# Reading the interface of a minibinder against a DUF3213 protein

The starting design is a 65-residue, three-helix minibinder set against a DUF3213 domain-containing protein from Thermococci.

Target sequence: MIRIDFKFDNITPEEARRMQYKLAINLAVYRVFLNGYSKSGYIIFDESKLSREEILQMLEEFKPEIIREKTLTPDELIIESLSWKNIAAA

Starting design: NENSPASRQKKRNAIAFFESLIKIMREHPEDAAYLAMKYLGNDLPREVVIGQIERIIAPLKKALA

Binder helix 1 lies along target D75, I78 and L82, while helix 2 makes backbone hydrogen bonds to target R31 and N86. The following loop meets target Q20 and Y21, and helix 3 runs from target A24 past Y30 to P74. All structures and outcomes here are computed predictions about the interface, not measurements.

Each variant is built on and compared with the current lead, initially the starting design. Edits always name binder residues.

## Contacts along the helices

Q: What does K11E+L40M do to affinity for the target?

A: It lowers predicted affinity sharply, leaving no reliable bound arrangement. Binder K11 forms a salt bridge with target D75, and binder L40 bonds through its backbone to target R31. Glutamate may repel D75, but the two edits are not separated.

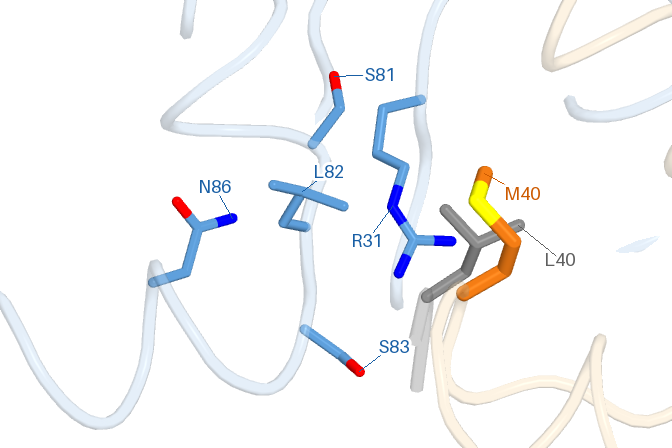
L40M, with the old side chain gray, the new one orange, and target R31, L82 and N86 among the blue residues. The close-ups each come from a single predicted structure, whose polar contacts are dashed; some don't hold up in repeat predictions, and the text doesn't count them.

Q: Does R55K+L60Y favour or disfavour binding?

A: It strongly disfavours modelled binding. Binder R55 hydrogen-bonds to the backbone of target A24 and V29, while binder L60 rests against target P74 and I78. With both replaced, the binder cannot be placed reliably, and either edit could be responsible.

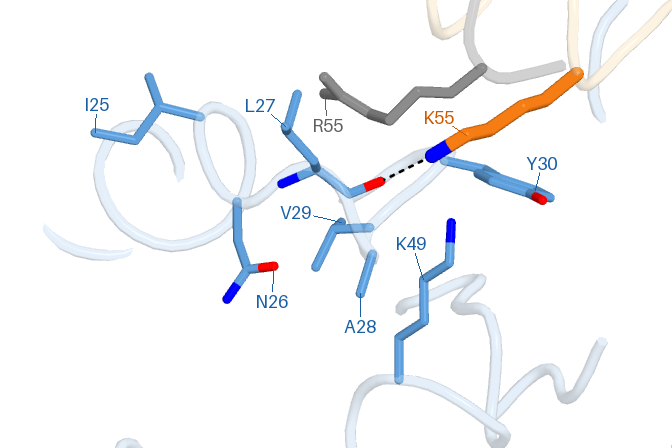
R55K beside target L27, V29 and Y30.

Q: What is the predicted binding consequence of R55Q?

A: Decline. The drop is large, and the binder's position becomes uncertain. Glutamine probably lacks the reach and the guanidinium group that let arginine bond to the target backbone while lying against target L27 and Y30.

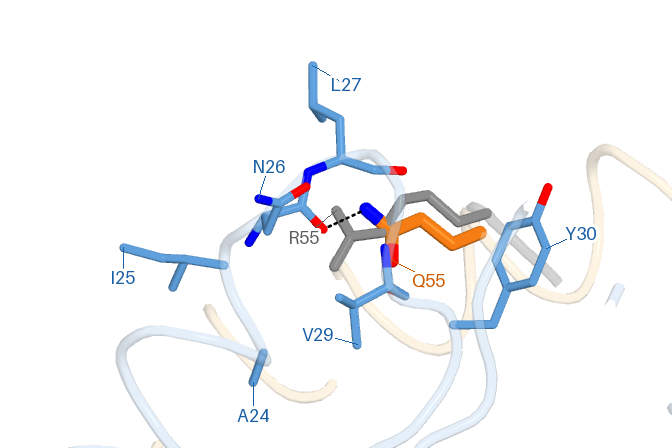
R55Q beside target A24, L27, V29 and Y30.

Q: Does K10F+P59V improve binding, or is it a liability?

A: It improves predicted binding and becomes the current lead. Binder K10 only grazes target I78, whereas phenylalanine covers D75, I78 and I79. Valine keeps proline's contacts with target M1 and Y30 and adds P74 and L77. Binder Q52 also gains contact with target Y30. Broader nonpolar packing plausibly helps, though this pair alone cannot divide the credit.

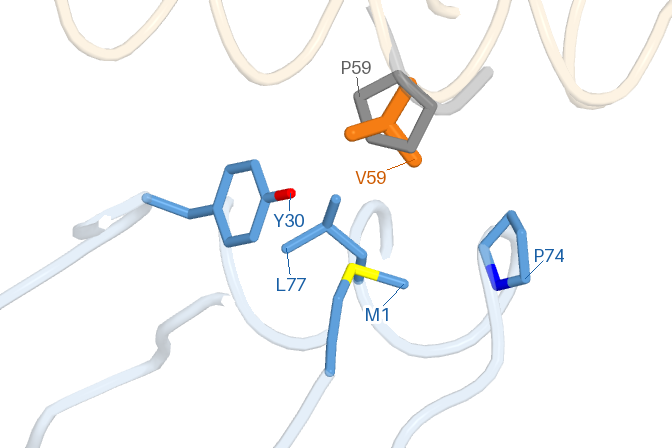
P59V among target M1, Y30, P74 and L77.

Q: What does S7Y do to affinity?

A: It lowers computed affinity. Serine's hydrogen bond to target D75 gives way to simple contact, and binder E2 loses its bond to that residue's backbone. Binder K11 gains packing there, but the ring seems too bulky for this polar cluster.

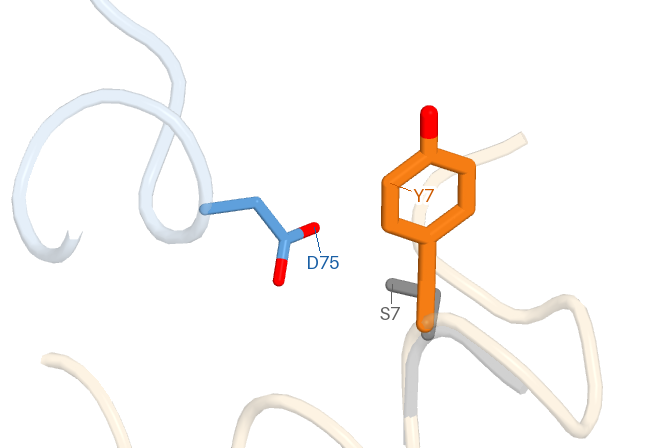
S7Y beside target D75.

## Outlying positions and the connecting loop

Q: Does E47D favour or disfavour binding?

A: It is predicted to do neither, so the current lead stays. Neither side chain contacts the target consistently, and the negative charge is preserved.

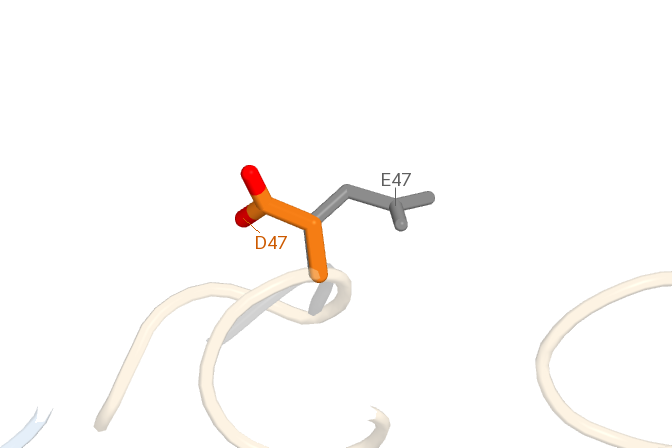
E47D, with no target residue close enough to draw.

Q: How is I24R expected to affect binding?

A: Improvement. It joins the current lead, although neither isoleucine nor arginine at this helix 1 position has a lasting target contact. The contacts do not explain the gain.

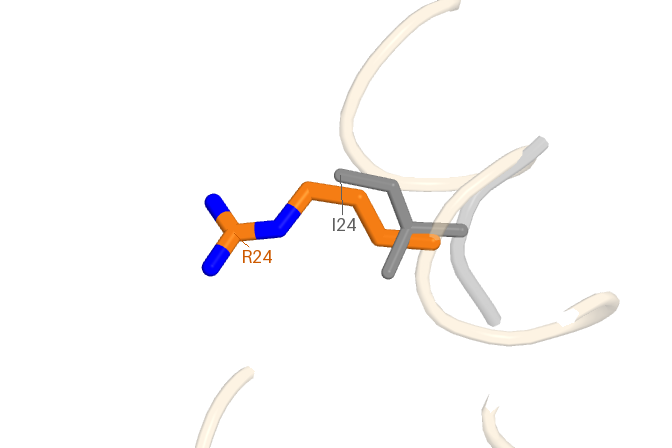
I24R, with no target residue close enough to draw.

Q: Does G41F improve binding, or is it a liability?

A: It's a predicted liability. The loop glycine only brushes target F33, while phenylalanine lies against target R31. New contacts appear, including with target W84, but binder N42 and D43 lose their hydrogen bonds to target R31 and Q20, and binder Y39 loses its backbone bond to target S83. Accommodating the ring may distort the loop.

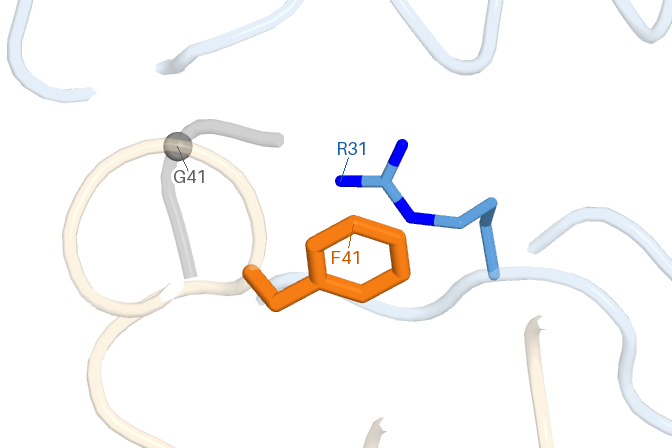
G41F beside target R31, with the old binder laid onto the new pose.

Q: What does I53L do to affinity?

A: It leaves predicted affinity about unchanged and is not kept. The swap exchanges similar hydrophobic residues in helix 3, and neither steadily touches the target.

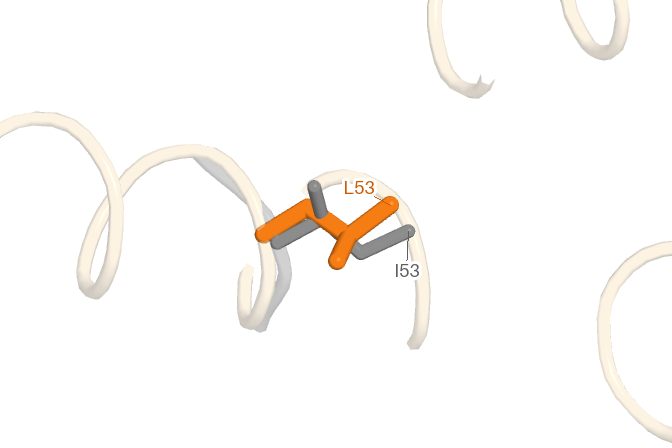
I53L, with no target residue close enough to draw.

## The target helix from P74 to L82

Q: Does F18P favour or disfavour binding?

A: It strongly disfavours predicted binding. Proline still meets target L82, and some packing is gained elsewhere, but binder V48 loses target Y21 and I25, and binder E2 loses its bond to target D75. Lacking a backbone NH, proline may disrupt helix 1 and shift the binder.

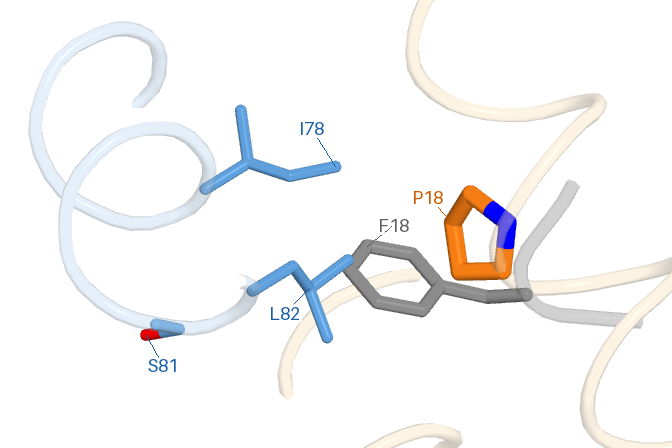
F18P beside target I78, S81 and L82.

Q: Which word describes the modelled binding consequence of F10K?

A: Decline. Restoring lysine trades packing across target D75, I78 and I79 for a glancing touch on I78. Because binder V59 remains, this shows that phenylalanine makes its own contribution.

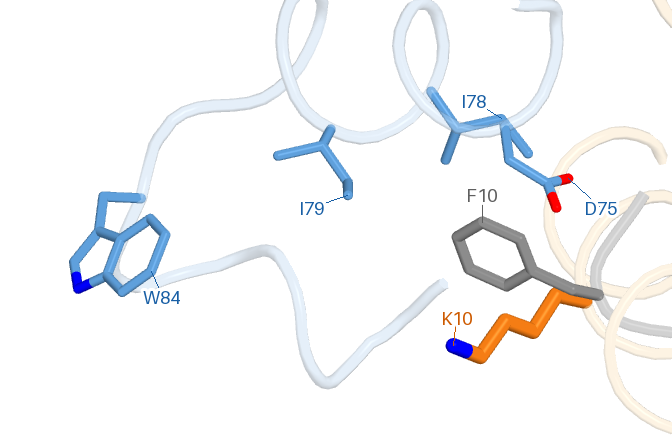
F10K beside target D75, I78, I79 and W84.

Q: Does L60Y alone improve binding, or is it a liability?

A: It's a severe liability in the prediction. Tyrosine retains contact with target P74 and I78 and adds a hydrogen bond to the P74 backbone. However, binder F10, A14 and F17 lose target I79, I78 and L82, respectively. The larger ring may wedge helix 1 away.

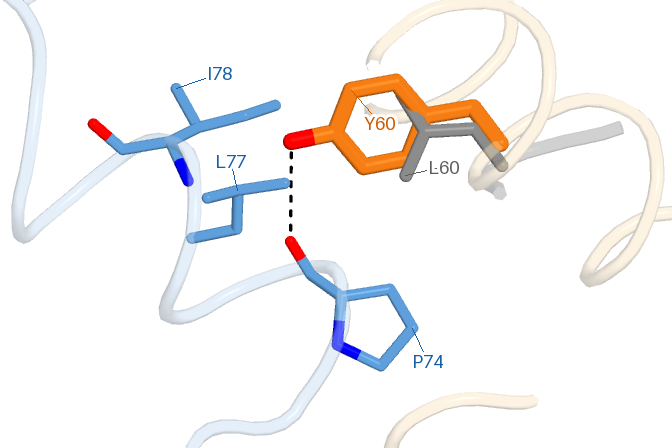
L60Y beside target P74, L77 and I78.

Q: What does F10R do to affinity?

A: It lowers expected affinity. Arginine forms a salt bridge with target D75 but gives up the ring's packing. As with lysine, a positive charge seems a poor substitute for covering target I78 and I79.

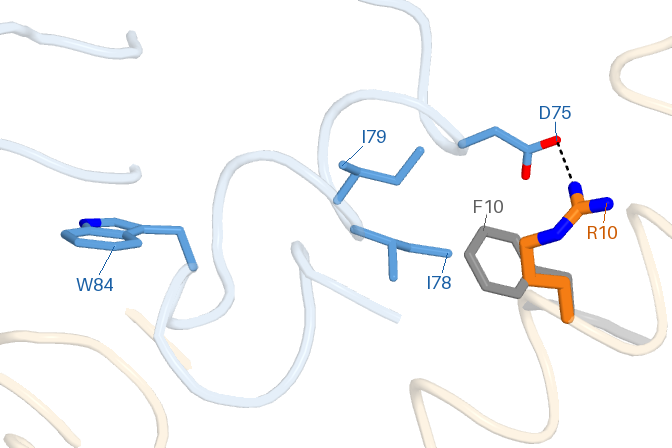
F10R beside target D75, I78, I79 and W84.

## Around the loop and the N-terminus

Q: Does Y39N favour or disfavour binding?

A: It disfavours computed binding. Tyrosine rests against target I87 and shares a backbone hydrogen bond with target S83, while asparagine holds neither contact. Nearby hydrogen bonds to target R31 and Q20 also vanish, suggesting that tyrosine helps position the end of helix 2 and the loop.

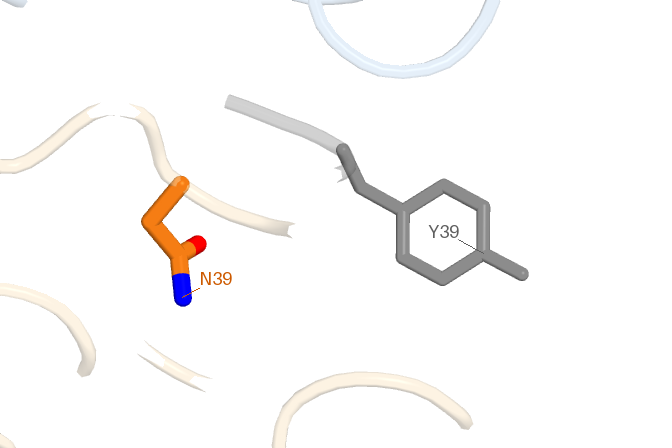
Y39N, with the old binder laid onto the new pose and no target residue close enough to draw.

Q: What is the predicted effect of E2S on binding?

A: Decline. Glutamate hydrogen-bonds to target T73 and the backbone of target D75, which serine appears too short to reach. Those contacts seem to outweigh the cost of placing a negative charge near D75.

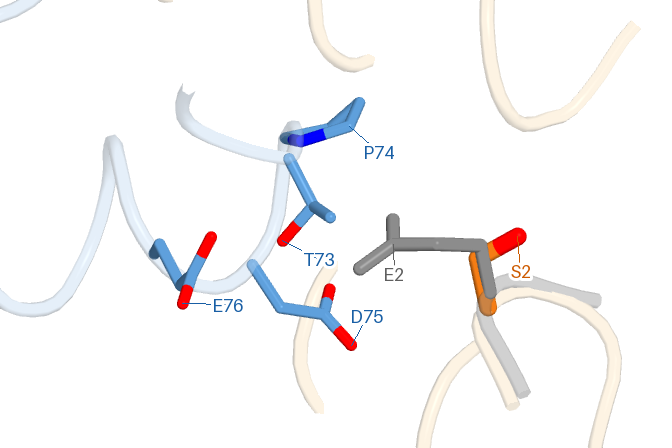
E2S beside target T73, P74, D75 and E76.

Q: Does N42T improve binding, or is it a liability?

A: It improves modelled binding and enters the current lead. Asparagine hydrogen-bonds to target R31, whereas threonine scarcely reaches it, so the contacts leave the benefit unexplained.

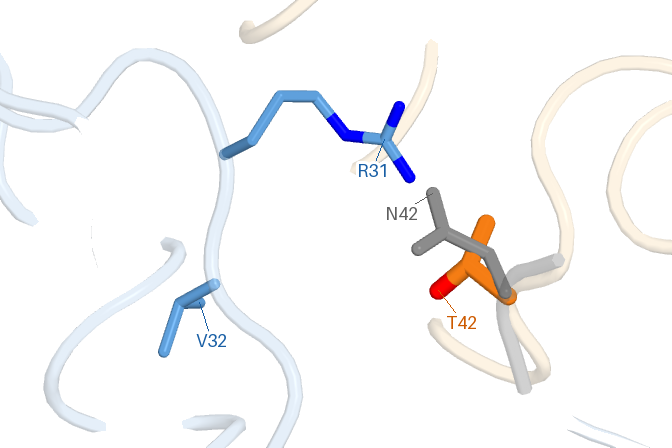
N42T beside target R31 and V32.

## The target surface from R17 to Y30

Q: What does Q52G do to affinity?

A: It lowers predicted affinity steeply, and no dependable bound structure emerges. Glutamine lies against target Y30. Glycine removes that side chain and may also loosen helix 3.

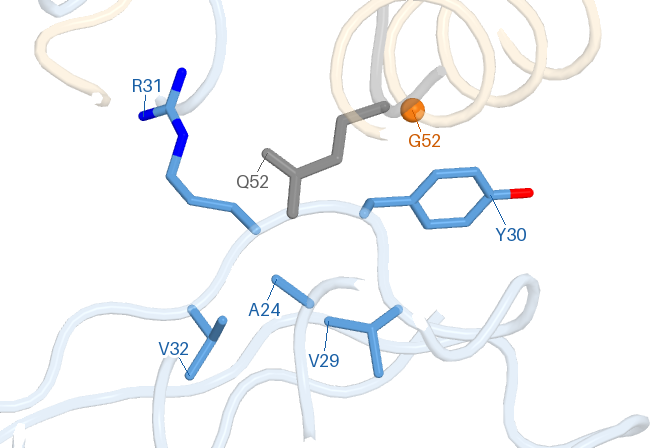
Q52G beside target A24, V29, Y30 and R31.

Q: Does D43E favour or disfavour binding?

A: It does neither in the prediction and is not carried forward. Aspartate makes a salt bridge with target R17 and a hydrogen bond with target Q20. Glutamate maintains neither, suggesting that these contacts contribute little.

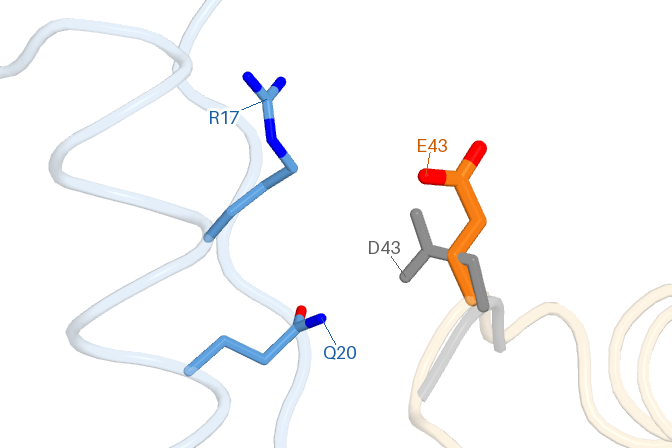
D43E beside target R17 and Q20.

## The whole interface

The best design carries K10F+I24R+N42T+P59V. It is predicted to bind far better than the start, with a confidently modelled interface.

Final design: NENSPASRQFKRNAIAFFESLIKRMREHPEDAAYLAMKYLGTDLPREVVIGQIERIIAVLKKALA

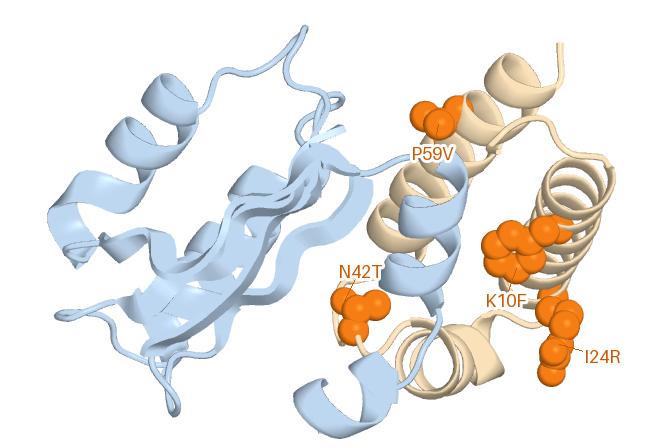
The final complex, with the target pale blue, the binder pale orange and side chains that differ from the start as orange spheres.

The predictions favour nonpolar cover along the target helix from P74 to L82: phenylalanine at binder position 10 and leucine at 60, alongside binder F17, F18 and V59, although valine's own contribution is not isolated. Around target T73 and D75, they favour glutamate at binder position 2 and a small hydrogen-bonding serine at 7, accompanied by binder K11.

Near target Y30, they favour arginine at binder position 55 and glutamine at 52. Binder Y39 and G41 appear to support the loop's placement, while binder R24 and T42 are preferred without an evident contact explanation. The changes to avoid are positive charge at binder position 10, bulky rings at 7, 41 or 60, shorter side chains at 2, 39 or 55, and helix-weakening residues at 18 or 52.